Fitting a nanobody to the strands of a cupin

A protein surface built from beta strands poses a mixed chemical problem. Its greasy side chains gain from being covered, but its polar groups need new hydrogen bonds when water is pushed aside. The site here, on a quercetin dioxygenase-like cupin family protein from Streptosporangiaceae, mixed valines and leucines with histidines and charged residues.

The target sequence was: MGDEGEPISFLGRRLPAAFELHVVVVAPGGVHAYDGAEWRDAIVLVEHGVIELVYSAGGGRVCETGDVMWLDGLPVRAMRNTRDEPVVLVAVSRRDADRA

The binder, a nanobody (VHH), started as: QVQLVESGGGLVQPGGSLRLSCAASGFNFELSIMNWVRQPPGKGLEWVSGILIPLDYTTYADSVEGRFTIIRDNDKKMVYLQMTSLKTEDTAVYYCAKDKDSSIYYGPPDSGFDSEGQGTQVTVSS

This is the structural model for those sequences.
């Protein structure tokens, strides 16, 4: 249990009431289509696994457990899990307080 | 399509133990978020415990933490609730619940579960 070796995790943390948390699970070998509304104003953490962002123009970027991402507005068409373990993404965004 | 069948309820004395079972089918169990919720007599639903199945990550309501344990069995597509040190306040109908869209945008439990089971009655009485 070392502070330096411990990956960042949003699961189990208390969030201020102004924020909400969403979990996205990508199956082994699966592809999760990019939907900009899903990621709007969200900080996204790779909680578990390795995910590849697939760019609209081709190519991609590999994101690993502990990586923090801002996916809003990116030219991404899909998120692909090429590994044999599930990927867990945790998105934290500001709740619309006036909607309560 | 989604089917959740609870069992294992019964009558037990205060301080006793009981294990509830939930048989799940019709969805990708191994990638889901599963919960136990309960409805005490004359009251609304109360969240009890949850598990993020892919990571075996468990959470508990304050009122049951330390007494209840949520357990998965991926091979059998089962979720259990092991209850110990039962109190009369634990008397309720217990439901197994699947989170609405645990594999996409929706987050941890809110008021919108996909539960379709009949529930299982737990009665804690002297």

Every structure and binding outcome below came from a model's predictions, and none was measured. Each mutant was made from the best design so far, the parent, and compared with it. Numbering runs sequentially along each chain, without an antibody scheme, and all replacements were in the binder.

The first mutant was Leu55Arg/Tyr57Leu/Tyr105Asp. Leu55 had rested on the target's His48 and Val88 and Tyr57 on its Leu11, while Tyr105 grazed its Val23. The calculation disfavored the mutant and could not place it reliably. New charges beside greasy residues may have been costly, but no single replacement could be blamed.

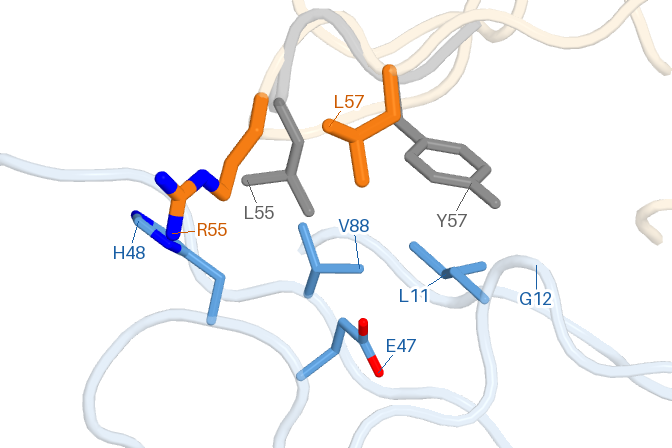
Leu55Arg and Tyr57Leu overlaid on the parent's pose near target Leu11, His48 and Val88, with old side chains gray, new ones orange and target residues blue. Here and below, any dashes link polar atoms that lie close in one sampled model; the discussion ignores those that don't recur across predictions.

Leu52Trp enlarged a side chain that lightly touched target Leu11, Val23, Val25 and Val88. This mutant ranked lower. Its pose was uncertain, perhaps because the indole ring was too large for the space among those residues.

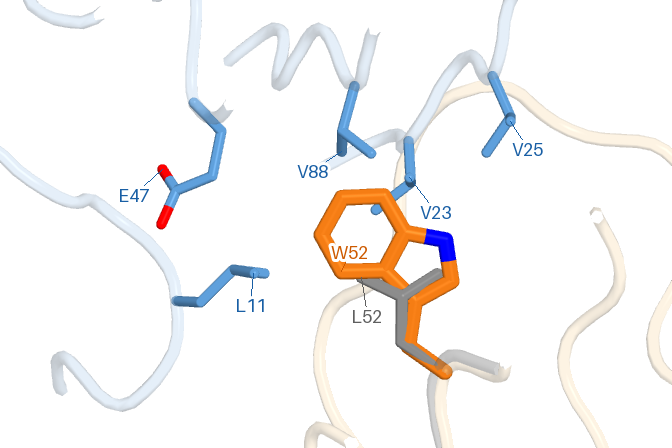
Leu52Trp overlaid on the parent's pose among target Leu11, Val23, Val25 and Val88.

Leu31Asp put an acid where leucine had leaned on target Val25 and Ala27. It was disfavored, and no dependable pose emerged. A carboxylate there would probably have lost water without finding a polar partner.

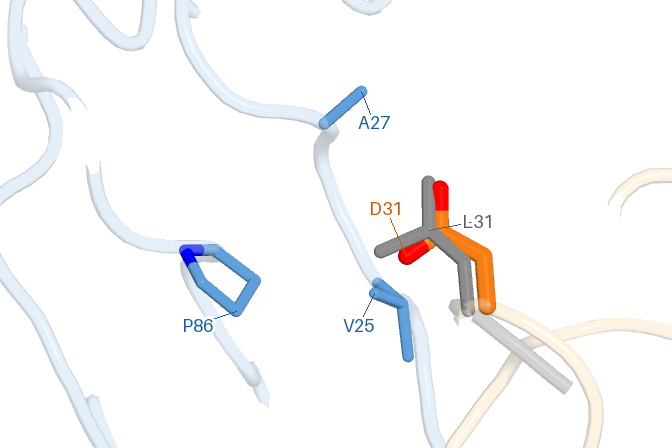
Leu31Asp overlaid on the parent's pose beside target Val25, Ala27 and Pro86.

Next came Leu55Ile/Ser103Ala/Tyr106Thr. Leu55 had covered target His48 and Val88, Ser103 had no steady partner, and Tyr106 brushed target Val23. The mutant ranked level with the parent and was set aside. Ile55 kept leucine's contacts, Ala103 formed a backbone hydrogen bond with target Val23, and Thr106 made no lasting contact. The effects may have been small or may have cancelled.

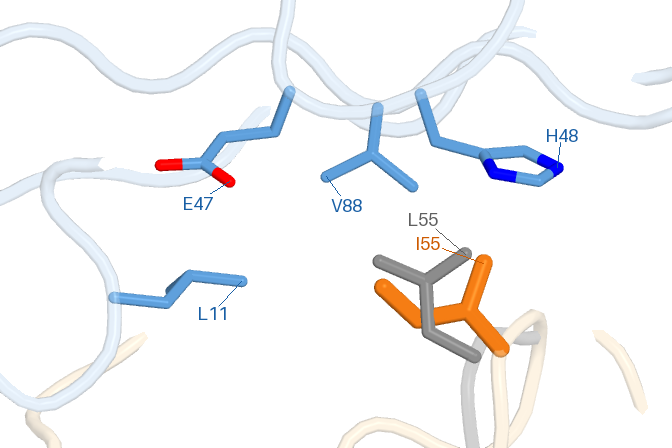
Leu55Ile beside target His48 and Val88.

Tyr106Arg, made alone, replaced the ring that brushed target Val23. The ranking hardly moved. Arginine only skimmed target Arg13 and Leu15, suggesting that this position contributed little in this parent.

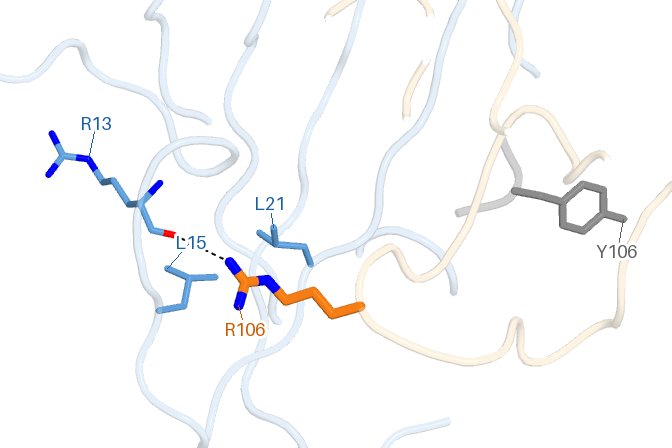
Tyr106Arg near target Arg13, Leu15 and Leu21, with the parent overlaid on the new pose.

Leu55Thr shortened the side chain lying against target His48 and Val88. The calculation disfavored it and left the binder's placement in doubt. Threonine was probably too short and polar to cover that patch.

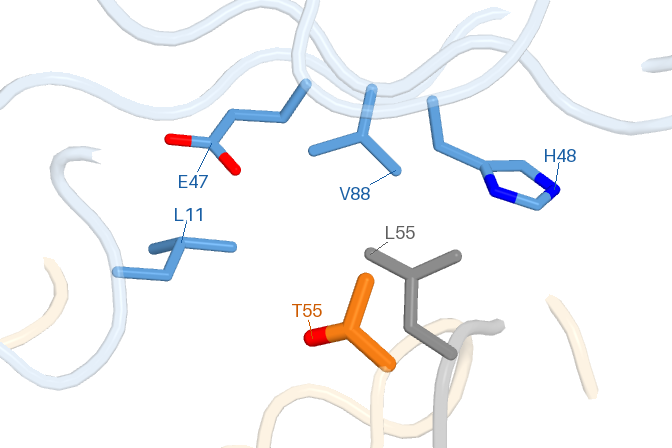
Leu55Thr near target Leu11, His48 and Val88.

Leu52Thr made the same exchange at the leucine loosely surrounded by target Leu11, Val23, Val25 and Val88. It ranked lower, without a convincing pose. Those hydrocarbon side chains presumably had nothing to offer a hydroxyl.

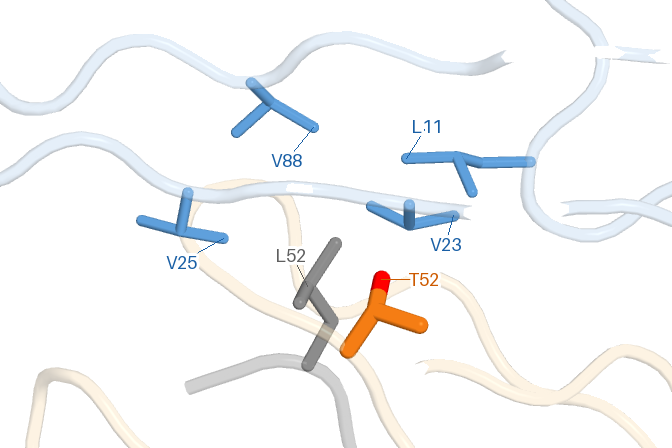
Leu52Thr among target Leu11, Val23, Val25 and Val88.

With Leu55His, an imidazole took over leucine's place on target His48 and Val88. The mutant was disfavored and could not be positioned with confidence. As with threonine, a more polar side chain seemed a poor substitute for an aliphatic one.

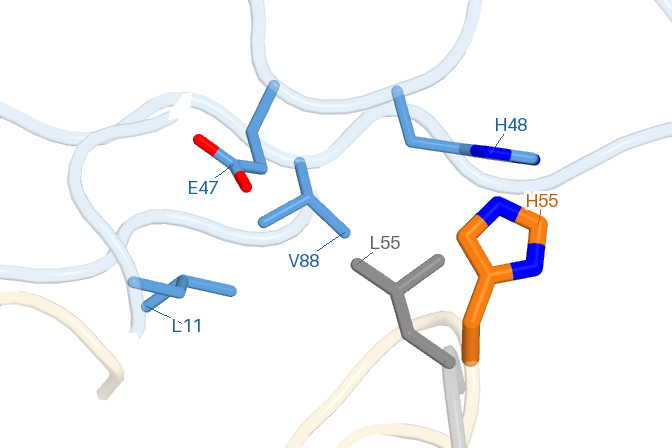
Leu55His overlaid on the parent's pose near target Glu47, His48 and Val88.

Leu52Ile moved the branch point of the side chain that grazed target Leu11 and the nearby valines. The result was about even, so the parent stayed. The pose shifted, and isoleucine settled against target Leu11 and Val23. Keeping the size and greasiness was apparently enough.

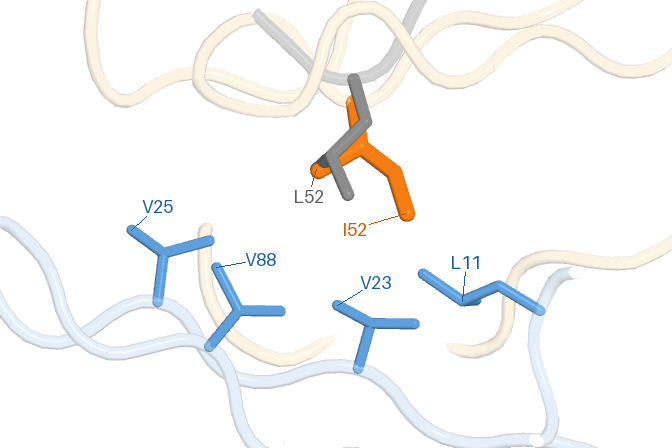
Leu52Ile among target Leu11, Val23, Val25 and Val88.

Ile104Glu added charge at a residue in marginal contact with target Val23. The calculation had no clear preference. Glu104 skimmed target Leu21, and binder Asp110 gained a salt bridge to target Arg95, an extra contact that brought no net advantage.

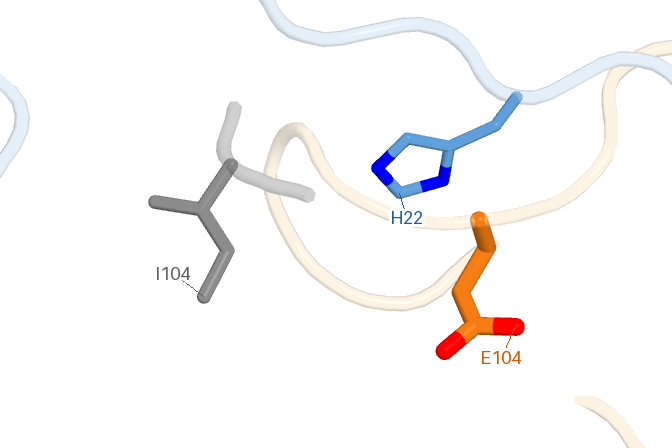
Ile104Glu near target His22, with the parent overlaid on the new pose.

Gly107Trp placed a large ring where glycine had made no stable contact. This mutant ranked higher and became the parent. Trp107 lay against target Leu21 and formed a backbone hydrogen bond with it, while binder Leu31 gained contact with target Pro28. Replacing a flexible glycine may have steadied the loop as well as adding surface.

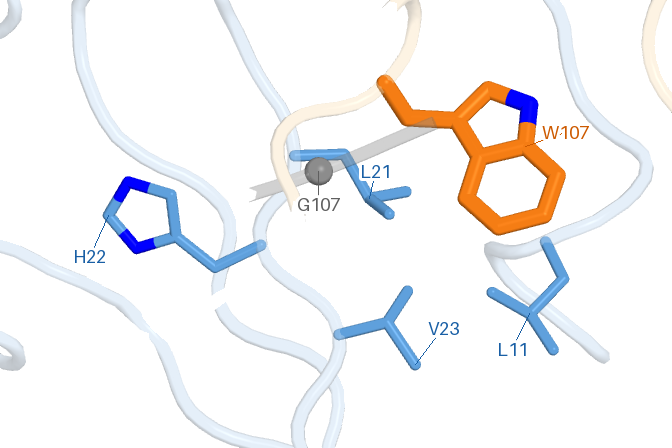
Gly107Trp beside target Leu21, His22 and Val23.

Ser103Gly trimmed a residue that now lightly touched target Val23, Val24 and Val25. The ranking was essentially unchanged, and serine stayed. Glycine made the same faint contacts, so the hydroxyl appeared dispensable.

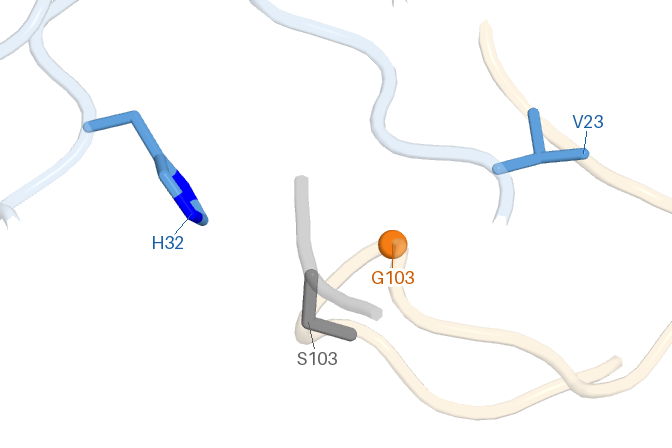
Ser103Gly near target Val23 and His32.

Leu52Phe introduced an aromatic ring where leucine now pressed on target Val23. It ranked far lower, with no trustworthy pose. Together with the earlier replacements, this suggested a space suited to a medium aliphatic side chain and too tight for a ring.

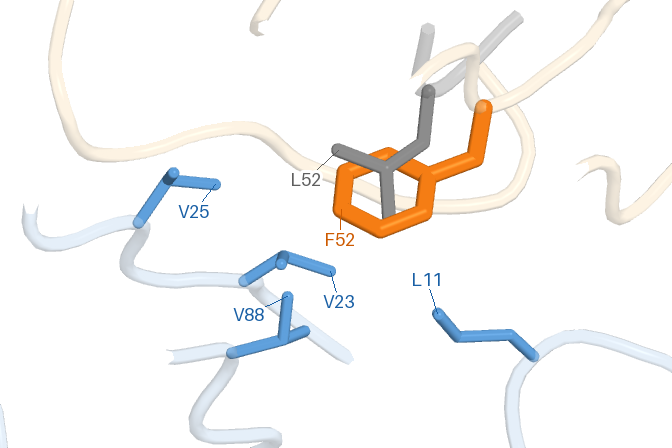
Leu52Phe among target Leu11, Val23, Val25 and Val88.

Leu31Tyr/Ser103Gly/Ile104Ser altered two loops. Leu31 had sat against target Ala27, Pro28 and Pro86, Ser103 had grazed target Val23 through Val25, and Ile104 had rested on target His22 and Glu38. The calculation favored the combination, and all three were carried forward. Tyr31 kept leucine's partners, while Gly103 brushed target Val23 and Ser104 brushed target His22 and Val23. Aromatic rings often sit well on prolines, but tyrosine's share of the gain was not isolated.

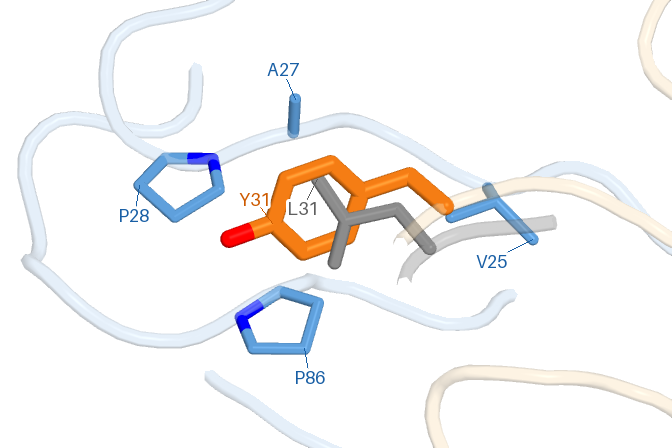
Leu31Tyr beside target Ala27, Pro28 and Pro86.

Phe29Ile changed a residue with no regular target contact. The mutant ranked higher and took over as parent. Ile29 had no steady partner either, although binder Ser104 now settled on target His22. The contacts did not explain the gain directly, and a change in loop shape was only a possibility.

Just before that mutant, Trp107Leu had been tried on the preceding parent, in which tryptophan only grazed target Leu21. It ranked about equally and was not kept. Leucine grazed the same residue, and binder Tyr106 lost its contact with target His22. The indole itself seemed unnecessary.

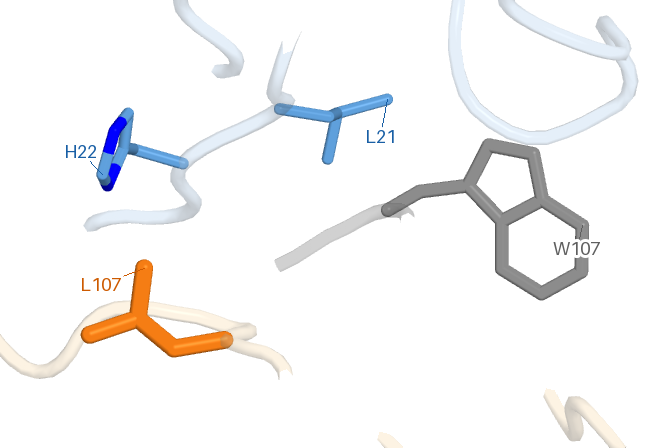
Trp107Leu near target Leu21 and His22, with the parent overlaid on the new pose.

After those two mutants, the parent therefore still had Trp107 and now carried Phe29Ile.

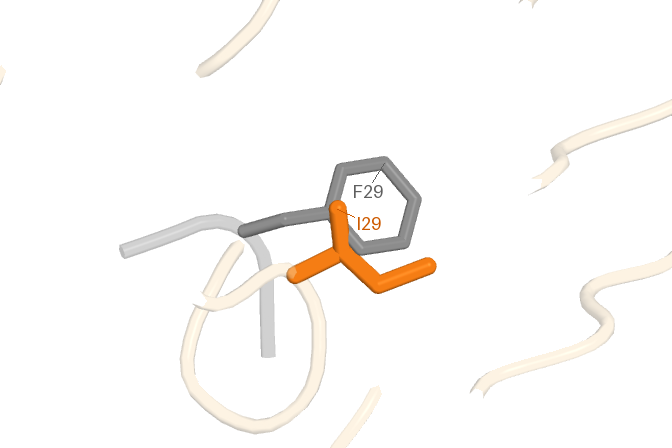
Phe29Ile, with no target residue close enough to draw.

Trp107Gly removed a side chain that by now lay on target Val23, at a residue whose backbone bonded to target Leu21. The calculation disfavored it. Both contacts vanished and the pose shifted, breaking contacts made by binder residues 104 to 106. New backbone bonds from binder Asp101 and Gly103, and closer packing by its Leu52, evidently did not compensate.

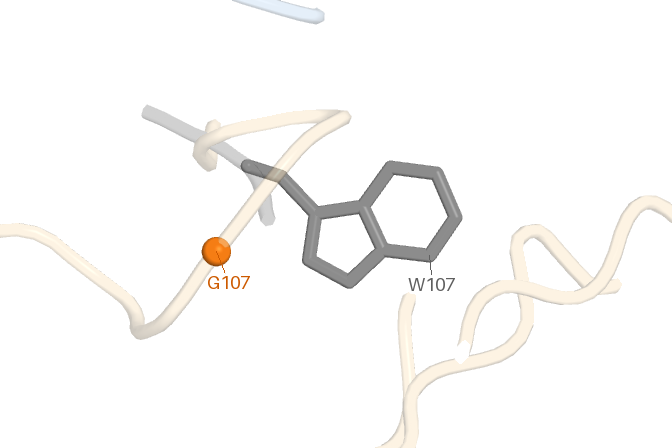
Trp107Gly with the parent overlaid on the new pose and no target residue close enough to draw.

Tyr57Met replaced a ring that covered target Leu11 and Gly12 and hydrogen bonded to the Leu11 backbone. This mutant ranked lower. Methionine kept only the packing on Leu11, the pose moved, and binder residues 104 to 106 lost contacts. Tyrosine's ring and hydroxyl probably helped to anchor the binder on that target loop.

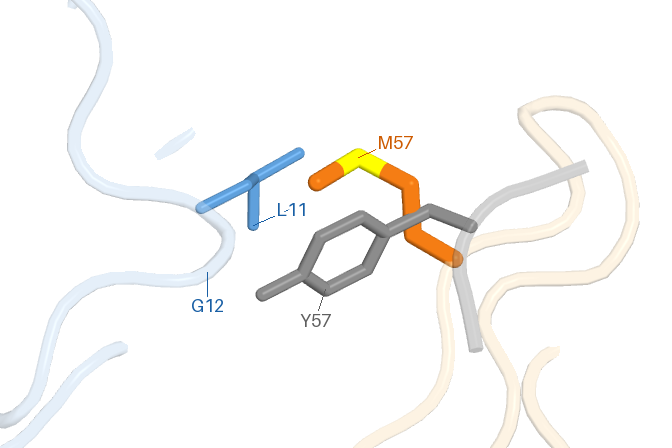
Tyr57Met beside target Leu11 and Gly12.

Tyr105Leu/Trp107Gly/Phe113Tyr combined three replacements. Tyr105 and Trp107 had made backbone bonds to target Val23 and Leu21, respectively, Trp107 had also rested on that valine, and Phe113 had no steady partner. The mutant was favored and became the parent. In a shifted pose, Leu105 covered target Leu21 and Val23, while Gly107 and Tyr113 made no lasting contact. Binder Ile33 and Leu52 closed on target Val25 and Val23, and binder Asp101 bonded to the Val25 backbone, although packing on target His22 and Glu20 was lost. Since Trp107Gly alone had ranked lower, its effect seemed to depend on the accompanying replacements.

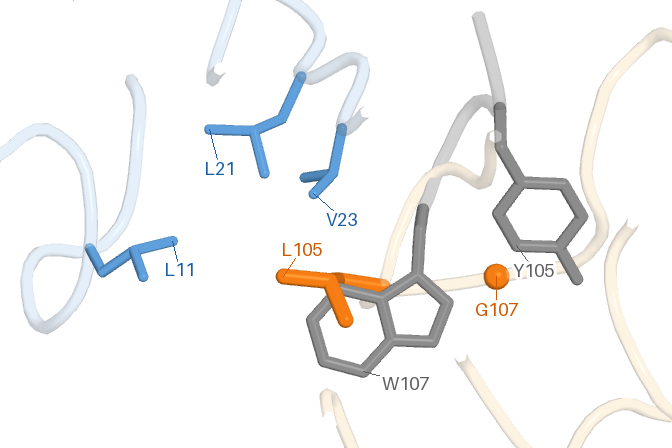
Tyr105Leu and Trp107Gly near target Leu11, Leu21 and Val23, with the parent overlaid on the new pose.

That mutant was the best overall, ranking far higher than the start, with a confidently predicted interface. Its sequence was: QVQLVESGGGLVQPGGSLRLSCAASGFNIEYSIMNWVRQPPGKGLEWVSGILIPLDYTTYADSVEGRFTIIRDNDKKMVYLQMTSLKTEDTAVYYCAKDKDSGSLYGPPDSGYDSEGQGTQVTVSS

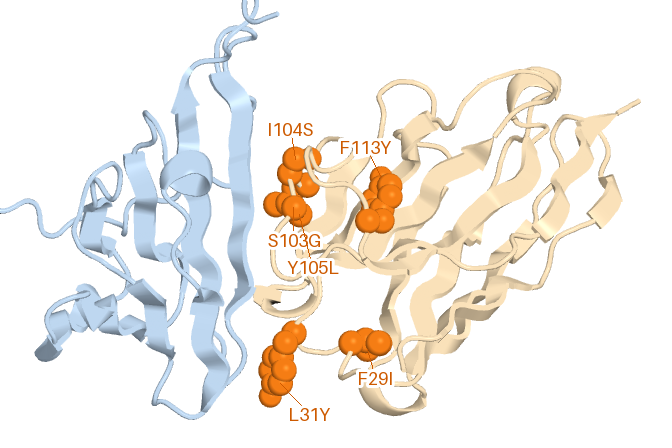
The final complex, with the target pale blue, the binder pale orange and side chains that differ from the start as orange spheres.

For this target, the predictions favored greasy cover over the strands. Binder Ile33, Leu52, Pro54 and Leu105 shared target Leu21, Val23 and Val25, and binder Leu55 covered target His48 and Val88. Tyrosines met the loops, Tyr31 at target Ala27, Pro28 and Pro86 and Tyr57 at target Leu11 and Gly12. Binder Asp101 and Gly103 paired with the backbone of target Val25 and Val23. Asp101 also bonded to target His32, and binder Asp62 formed a salt bridge with target Arg14, though neither acid was varied. Binder Asp110 remained near the like charge of target Glu20.

The clearest predicted preferences were for medium aliphatic side chains at binder positions 52 and 55, and for tyrosine over methionine at 57. The choices to avoid, by the same calculations, were rings or threonine at 52, polar residues at 55, aspartate at 31, and a lone return to glycine at 107.